Our starting design was an antibody Fv that sat across a largely helical face of a NIPSNAP domain-containing protein, with its heavy chain reaching over to a neighbouring strand.

The target sequence was: MKILQRGIMKIAPGKMAEAMELNQKLMAISSRYGMPTTGMRMYRPFTGGGDAMHTIVFELEWDSLTEMAAFYEKMMADPEWQAQMSEWDMVLENHQVELYSVMS

The starting design was: VH: QVQLVQSGAEVKKPGSSVKVSCKASGGVLKNYVMHWVRQAPGQGLEWMGGIIIESGTADYNQRFKGRVTITADESTSTAYMELSSLRSEDTAVYYCARDISFIPFKIPLVYWGQGTLVTVSS VL: DIVMTQTPLSLSVTPGQPASISCRSSQSLLDFLLMNHLHWYLQKPGQSPQLLIYFGSFRYSGVPDRFSGSGSGTDFTLKISRVEAEDVGVYYCMQSFTNLLTFGQGTKLEIK

This is the structural model for those sequences.
Amino acid sequence: MKILQRGIMKIAPGKMAEAMELNQKLMAISSRYGMPTTGMRMYRPFTGGGDAMHTIVFELEWDSLTEMAAFYEKMMADPEWQAQMSEWDMVLENHQVELYSVMS
Amino acid sequence: QVQLVQSGAEVKKPGSSVKVSCKASGGVLKNYVMHWVRQAPGQGLEWMGGIIIESGTADYNQRFKGRVTITADESTSTAYMELSSLRSEDTAVYYCARDISFIPFKIPLVYWGQGTLVTVSS
Amino acid sequence: DIVMTQTPLSLSVTPGQPASISCRSSQSLLDFLLMNHLHWYLQKPGQSPQLLIYFGSFRYSGVPDRFSGSGSGTDFTLKISRVEAEDVGVYYCMQSFTNLLTFGQGTKLEIK
């Protein structure tokens, strides 16, 4: 069963450049542990109010929940990933993660 | 660095109420859960309840439901815990603590306040 | 309520020797993502609790590698490979499998 992970990030005003730098570092760490690139997409809302200007949506597809769990288990053990946790608290106002079963 | 700063110690009489505040600073995340945990002298930790700062949605340990009210002010990143009908056994240190979440998992009770001693004496 | 039972409740250890603390939950803490919702905290004398281990086995930032967590489901263990004087305090396990968080009774670690 394929799983779509959808992260919705609201970036604090004036923090978009910092968020993008943190994201580049996070992607480098993630690639070390084999983060899948199939179905990876990043979006900004085309319409919406002021909050839309600071919202980024990230999508990632996993072949299974087991693959997803194994990846995050490796990530959570990495000291570089752990160091990022507090830095993201400085740029994210809101973060939600949704998981979907991909239908045929 | 996220810091949680609580209001100062209080001395209360039985039957009264107390309201403890907890202000989060150093971060901008708003959709975290702020928890309240108490510790009576010489005893263990007991979860009282928690609130999602952004939505104001609160959940309570059934043991305290009816006496505890947890509220939040999103604009100041401050949570409040009010305990009513105080008894001598409510003498305890009251802690706030919050989670961390930036992936599909939440890590609970990562940042802790300094604690607020509430003494209930007749 | 999920009941968390720690053993022993008190532990006296010679510096440099290992220590082991057991935590048992009244039901499995393993979720569908194979994550164990069991966490370990240390409360040093006069301090607030601090996170040591999350999800059963992951050391929090800044925690020395002499601390390790293991176990799954209902049975969990915290180990200190070589106890140091700074390790004194009360150790708590805590479950977050449900929204009603519950702690173990605590294990007081002392140096003898």
């Amino acid at each position: 069963m394929k799983i779509l992970q959808r992260g919705i990030m609201k970036i604090a005003p004036g923090k978009m450049a910092e968020a993008m730098e943190l994201n580049q570092k996070l992607m480098a760490i993630s690639s070390r542990y084999g983060m899948p690139t199939t179905g990876m997409r990043m979006y900004r809302p085309f319409t919406g109010g002021g909050d839309a200007m600071h919202t980024i949506v990230f999508e990632l597809e996993w072949d299974s929940l087991t693959e997803m769990a194994a990846f995050y288990e490796k990530m959570m053990a990495d000291p570089e990933w752990q160091a990022q946790m507090s830095e993201w608290d400085m740029v994210l106002e809101n973060h939600q993660v949704e998981l979907y079963s991909v239908m045929s | 660095q996220v810091q949680l700063v609580q209001s100062g110690a209080e001395v209360k009489k039985p039957g009264s109420s107390v309201k403890v505040s907890c202000k989060a600073s150093g971060g901008v995340l708003k959709n975290y859960v702020m928890h309240w945990v108490r510790q009576a002298p010489g005893q263990g930790l007991e979860w009282m309840g928690g609130i999602i700062i952004e939505s104001g949605t609160a959940d309570y340990n059934q043991r305290f439901k009816g006496r505890v009210t947890i509220t939040a002010d999103e604009s100041t990143s401050t949570a409040y815990m009010e305990l009513s009908s105080l008894r001598s056994e409510d003498t305890a240190v009251y802690y706030c603590a919050r989670d961390i979440s930036f992936i599909p998992f939440k890590i609970p009770l990562v940042y802790w306040g300094q604690g607020t001693l509430v003494t209930v004496s007749s | 309520d999920i009941v968390m039972t720690q053993t022993p409740l008190s532990l006296s250890v010679t510096p440099g020797q290992p220590a082991s603390i057991s935590c048992r939950s009244s039901q499995s803490l393993l979720d569908f993502l194979l994550m164990n919702h069991l966490h370990w905290y240390l409360q040093k004398p006069g301090q607030s609790p601090q996170l040591l281990i999350y999800f059963g086995s992951f050391r929090y930032s800044g925690v020395p590698d002499r601390f390790s967590g293991s176990g799954s489901g209902t049975d969990f263990t915290l180990k200190i490979s070589r106890v140091e004087a700074e390790d004194v305090g009360v150790y708590y396990c805590m479950q977050s499998f449900t929204n009603l968080l519950t702690f173990g009774q605590g294990t007081k670690l002392e140096i003898k």

Every structure and binding outcome here came from computational prediction, and none was measured. Numbering is sequential along each chain, and residues belong to the target unless marked heavy or light.

In the middle of the interface, heavy CDR-H3 laid hydrophobic side chains against Tyr72, Met76, Trp81, Met85 and Trp88. On one side, heavy CDR-H1 formed backbone hydrogen bonds with Asp89, Leu92 and Glu93, and heavy Arg98 made a salt bridge with Asp89. On the other, the light chain gathered around Met76.

The first candidate was heavy N31H, in CDR-H1. Its complex with the target was predicted to hold about as tightly as the starting one. Asparagine had hydrogen-bonded to Asn94 and the His95 backbone. Histidine gave up those bonds but stayed against Asn94 and paired its backbone with Glu93, perhaps an even trade. The starting design stayed.

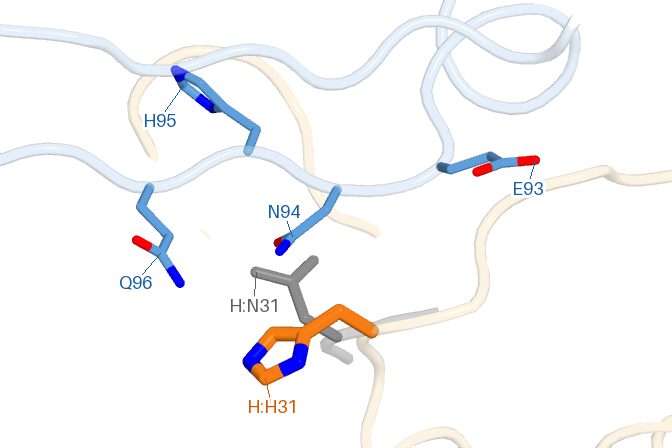
Heavy N31H is shown beside target Glu93, Asn94 and His95, with the old side chain gray, the new one orange and the target's residues blue. These views use one predicted model apiece and draw its polar contacts as dashes; the text counts only contacts that most of the models share.

Next came heavy P104E and F105N with light F55H and R59S. Against the target, these made for a far worse predicted binder, with no reliable placement, and were dropped. Heavy Pro104 and Phe105 had rested on Tyr72, and light Phe55 on Met76. Polar replacements probably suited that greasy surface poorly, although no single change could be blamed.

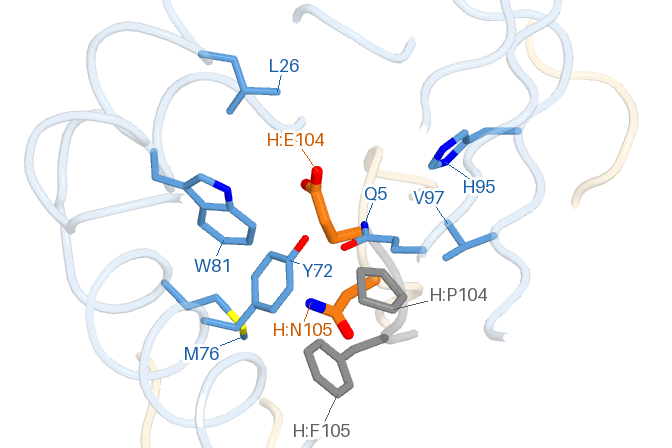
Heavy P104E and F105N are shown with target Tyr72, Met76, Trp81 and Val97.

The light F55I change, in CDR-L2, seemed to do little to predicted binding and was not kept. Isoleucine only grazed Met76, where the ring had lain against it. Meanwhile, light Phe32 reached Leu99 and light Met35 reached Ala69, which may have made up the difference.

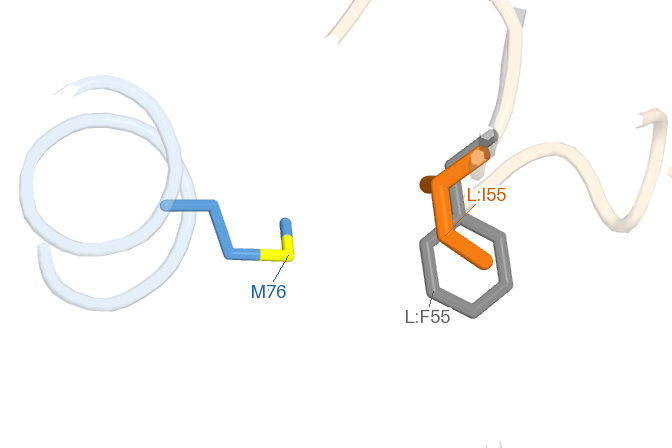
Light F55I is shown beside target Met76.

The candidate with heavy V28D, R98G, S101M and I103S was expected to bind far more weakly than the best design so far. Its position on the target was uncertain. The changes removed a valine nestled among Ala12, Met90 and Val91, the arginine paired with Asp89, and an isoleucine touching Tyr72, Met76 and Trp81. Any of those losses could have mattered.

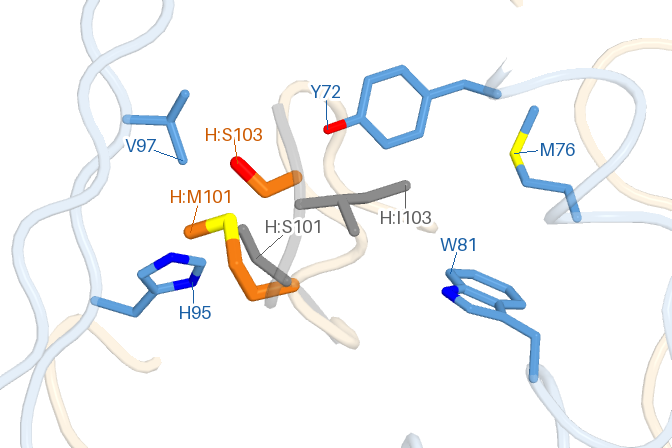
Heavy I103S and S101M, laid onto the earlier design's pose, are shown with target Tyr72, Met76, Trp81 and His95.

With heavy I103L alone, the modelled complex held more tightly, and this became the best design so far. The CDR-H3 side chain moved from Tyr72, Met76 and Trp81 to Trp88, Leu92 and His95. Heavy Lys30 also gained a salt bridge with Glu93, and the heavy Ser101 backbone bonded to Asp89. Leucine matches isoleucine in size but branches farther from the backbone, so the gain was probably a matter of shape.

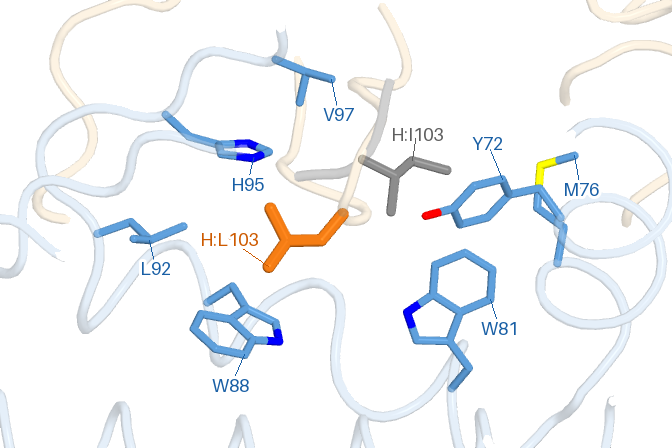
Heavy I103L is shown among target Tyr72, Met76, Trp81, Trp88, Leu92 and His95.

On that background, heavy L29A, S101A and L103Y made for a worse predicted binder. Heavy Ala29 lost the leucine's hold on Leu92, and heavy Ala101 lost the serine's hydrogen bonds to Asp89. The tyrosine found a hydrogen bond to Gln5 and lay against His95 and Val97, but left Trp88 and Leu92. Apparently the new contacts did not repay the losses.

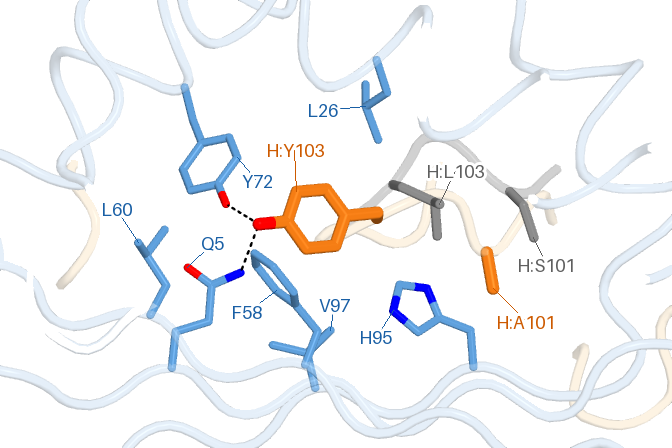
Heavy L103Y and S101A are shown with target Gln5, Tyr72, His95 and Val97.

The heavy D99T and I100D changes, both in CDR-H3, seemed to hurt predicted binding badly, leaving no trustworthy arrangement of the complex. Heavy Asp99 had only brushed Asp89, whereas heavy Ile100 had leaned on Met85 and Ser86. Burying a carboxylate there, close to Asp89, would plausibly be costly, but the changes were not tested separately.

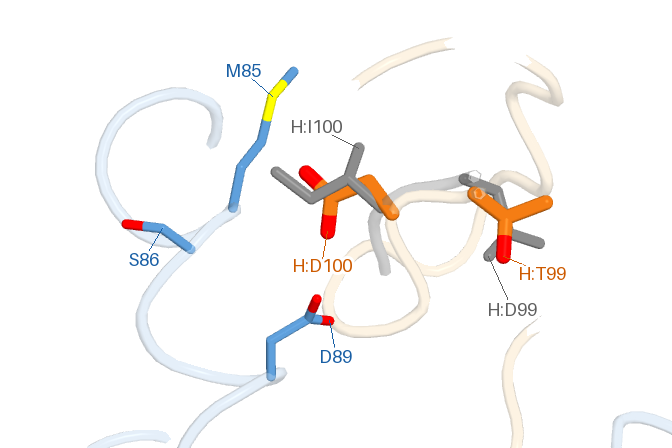
Heavy I100D and D99T, laid onto the earlier design's pose, are shown with target Met85, Ser86 and Asp89.

A candidate combining heavy R98N and S101H with light L33Y and M35W was expected to show much weaker binding than the best design so far. It could not be placed with any certainty. The heavy changes replaced partners of Asp89, while the light changes put bulky rings where CDR-L1 had met Met68 and Met76. Lost charge pairing and crowding were both possible causes.

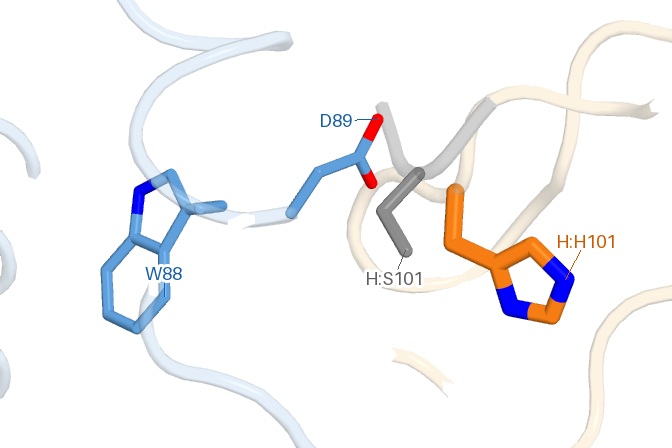
Heavy S101H is shown beside target Trp88 and Asp89.

With heavy D99N, L103I and F105Y, the complex was predicted to hold far less tightly. Heavy Asn99 made no lasting contact, and the restored isoleucine exchanged Trp88 and Leu92 for Tyr72. Heavy Tyr105 came away from Tyr72 and Met76, where phenylalanine had sat. Together, these shifts suggested a less well seated CDR-H3.

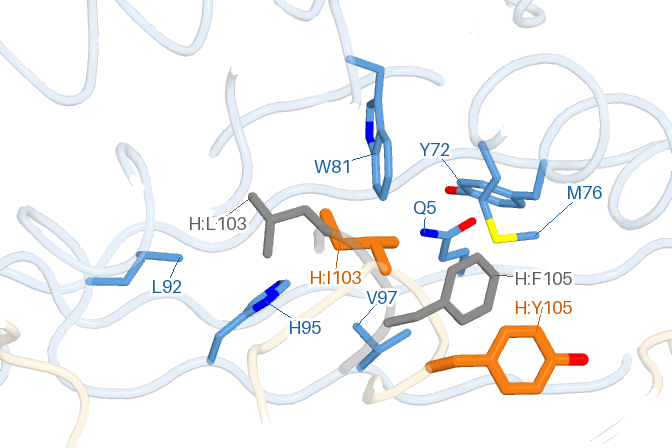
Heavy L103I and F105Y are shown with target Tyr72, Met76, Leu92 and His95.

Taken alone, heavy F105Y made for a worse predicted binder than the best design so far. The ring still lay on Tyr72 and Met76, but heavy Leu103 lost Trp88, and polar links from heavy Lys30 and Ser101 disappeared. The added hydroxyl may have been awkward in this hydrophobic patch and nudged the loop.

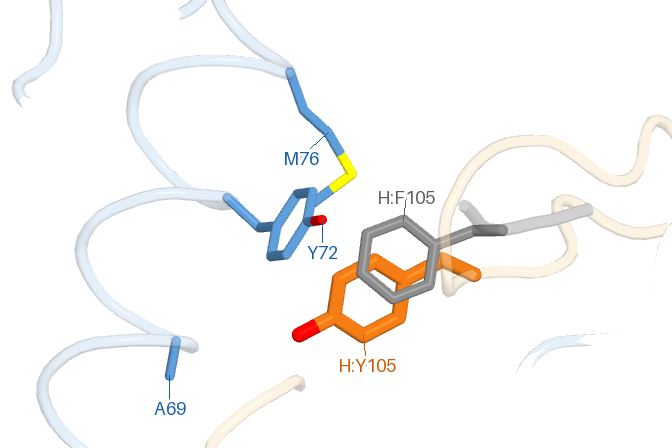
Heavy F105Y is shown with target Ala69, Tyr72 and Met76.

The light F32Y change, in CDR-L1, seemed to leave predicted binding about where it was, and was not carried forward. Either ring rested on Leu65 and Leu99, so this site apparently had room for a hydroxyl. The same links from heavy Lys30 and Ser101 disappeared here too, suggesting that they were dispensable.

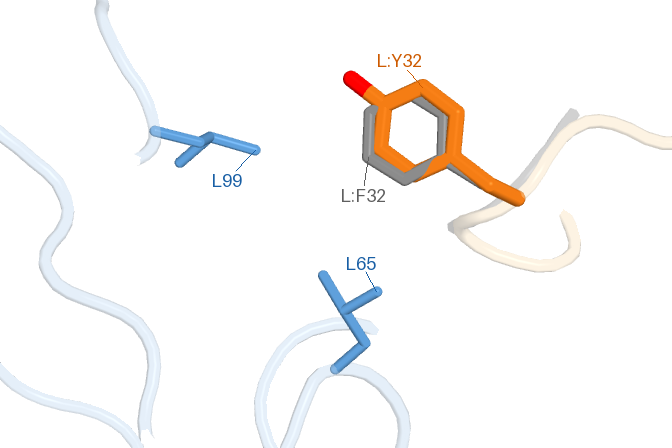
Light F32Y is shown beside target Leu65 and Leu99.

The candidate with heavy N31P and light Y54R was expected to bind far more weakly, and no dependable pose emerged. Heavy Asn31 had bonded to Asn94 and His95, while light Tyr54, in the framework, had bonded to Gln82 and touched Met85. Proline may have distorted the loop along the strand, or arginine may have brought unwelcome charge beside the methionine.

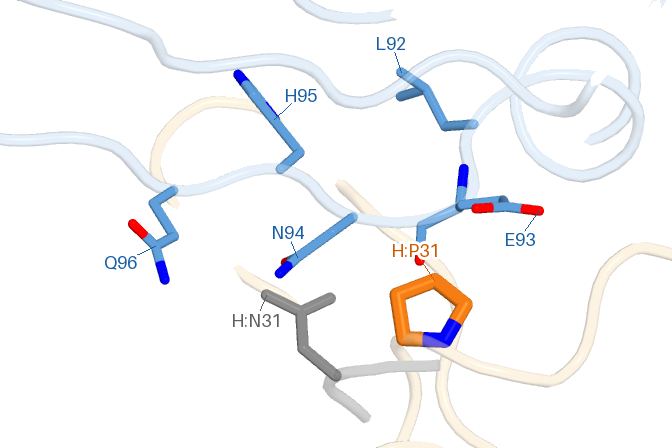
Heavy N31P is shown along target Leu92 through Gln96.

With heavy F102P and L103H plus light F58T, the modelled complex held less tightly. Heavy Phe102 had spanned Met76, Trp81, Gln82 and Met85, but proline kept only Met85. Histidine made just glancing contacts in place of the leucine's packing. Light Thr58 retained Met76 and Ala77, so lost hydrophobic contact in CDR-H3 seemed the likelier explanation.

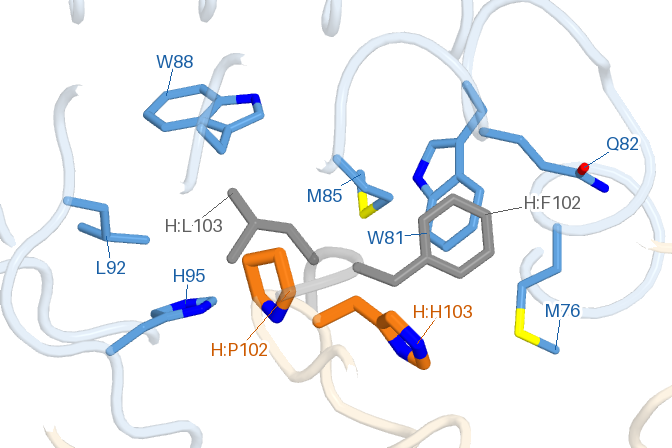
Heavy L103H and F102P are shown with target Met76, Trp81, Met85, Trp88 and His95.

Heavy G26P, L29T and P104I made for a better predicted binder and together joined heavy Leu103 in the best design so far. In CDR-H1, proline settled on Met90, which glycine had hardly reached, and threonine shifted a backbone bond from Leu92 to Asp89. In CDR-H3, isoleucine extended the contact with Tyr72 to Met68 and Val97, while heavy Phe102 gained Gln84 and Trp88 but left Met76. Fuller packing probably helped, though the credit belonged to the set.

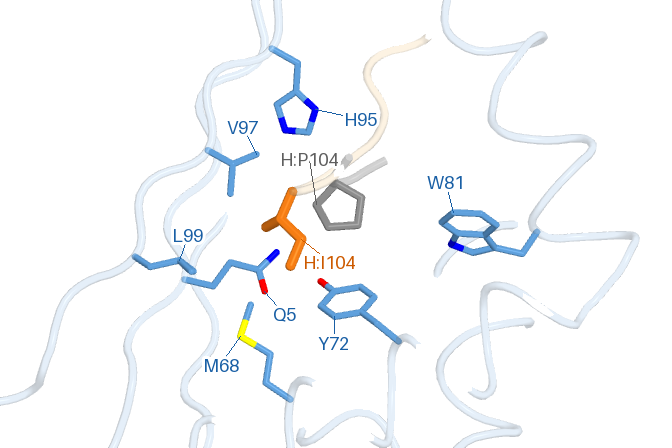
Heavy P104I is shown with target Met68, Tyr72 and Val97.

The heavy E54I and light F32Y changes seemed to help predicted binding, and both were carried forward. In CDR-H2, isoleucine lay against Asn94, where glutamate had made a hydrogen bond. Heavy Asn31 traded its own bond with Asn94 for a backbone bond with Glu93. Light Tyr32 kept Leu65 and Leu99. Its earlier neutral result pointed toward the heavy change, although that test had used a different background.

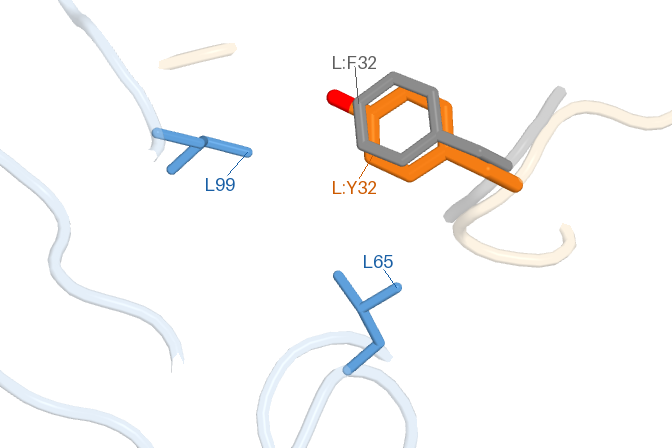
Light F32Y is shown with target Leu65 and Leu99.

The heavy V28L candidate was expected to bind more weakly than the best design so far. This CDR-H1 residue kept Ala12, Met90 and its backbone bond with Asp89, but let go of Val91 and Glu93 and touched Lys15 instead. The compact valine apparently fitted that niche better, and it stayed.

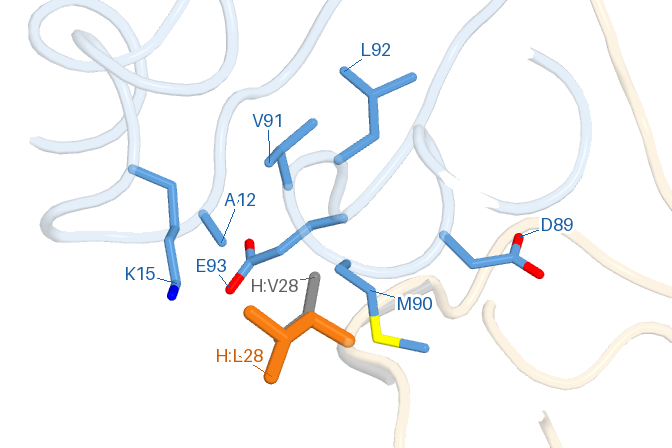
Heavy V28L is shown among target Ala12, Lys15, Met90, Val91 and Glu93.

With heavy I52T and light M35L, S57K and N99D, the complex was predicted to hold more tightly, and all were kept. Light Lys57, in CDR-L2, formed a salt bridge with Glu73, where serine had had no stable partner. Light Leu35 preserved the contact with Met76, while heavy Leu103 took over Tyr72 from heavy Ile104. The other changed positions had no lasting target contact before or after. The salt bridge was a plausible explanation, but no candidate isolated it.

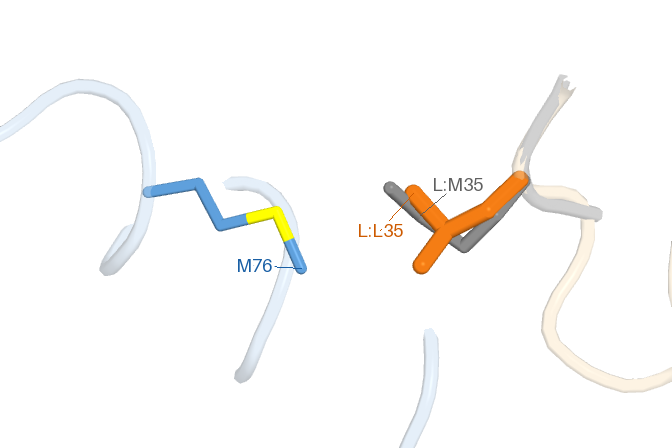
Light M35L is shown beside target Met76.

Heavy I54L, R98A and F105L with light Y60F made for a far worse predicted binder and were discarded. Alanine erased the salt bridge to Asp89, and CDR-H1 lost backbone bonds to Asp89 and Glu93. Heavy Leu105 gave up Tyr72, and heavy Leu54 scarcely reached Asn94. Light Phe60 merely skimmed Gln82, as the tyrosine had. Every candidate lacking heavy Arg98 fared very poorly, though always with other changes present.

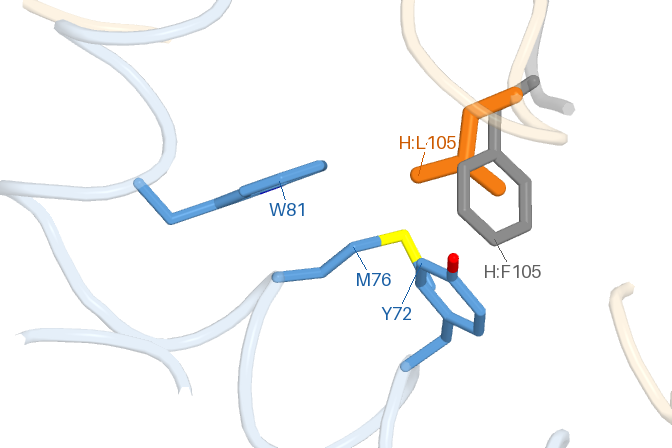
Heavy F105L is shown with target Tyr72, Met76 and Trp81.

The best design overall therefore carried heavy G26P, L29T, I52T, E54I, I103L and P104I, with light F32Y, M35L, S57K and N99D. It was predicted to bind far better than the start, and its interface was modelled with confidence.

Its sequence was: VH: QVQLVQSGAEVKKPGSSVKVSCKASPGVTKNYVMHWVRQAPGQGLEWMGGITIISGTADYNQRFKGRVTITADESTSTAYMELSSLRSEDTAVYYCARDISFLIFKIPLVYWGQGTLVTVSS VL: DIVMTQTPLSLSVTPGQPASISCRSSQSLLDYLLLNHLHWYLQKPGQSPQLLIYFGKFRYSGVPDRFSGSGSGTDFTLKISRVEAEDVGVYYCMQSFTDLLTFGQGTKLEIK

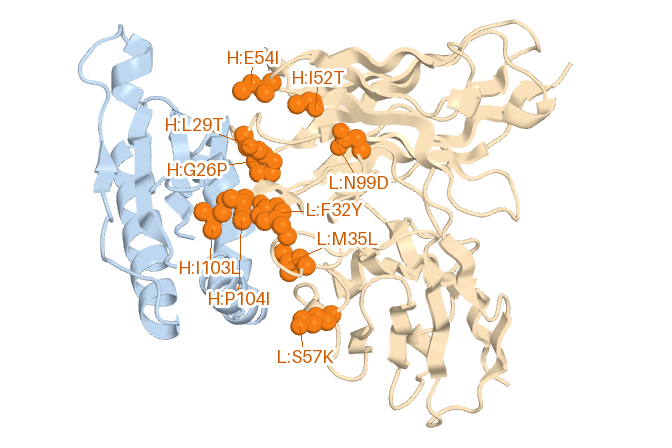
The whole final complex is shown with the target pale blue, the binder pale orange and the side chains that differ from the start as orange spheres.

So what did this target want? At the centre, the predictions favored a hydrophobic CDR-H3 over Tyr72, Met76, Trp81, Met85, Trp88 and Val97. That meant isoleucine at heavy 100 and 104, phenylalanine at heavy 102 and 105, and leucine at heavy 103, with single changes directly supporting heavy Leu103 and Phe105. Beside that patch, they favored a compact valine at heavy 28, a CDR-H1 backbone able to bond with Asp89 and Glu93, and probably arginine at heavy 98 to meet Asp89.

Around the rim, the favored combinations put nonpolar side chains at heavy 26 and 54, hydrophobic light-chain residues around Met76, and lysine at light 57 opposite Glu73. Heavy 31 and light 32 and 55 tolerated modest substitutions. The predictions argued against a longer side chain at heavy 28 or a hydroxyl at heavy 105 and, on the evidence of grouped changes, against removing heavy Arg98 or putting charged or polar groups at the hydrophobic positions of CDR-H3.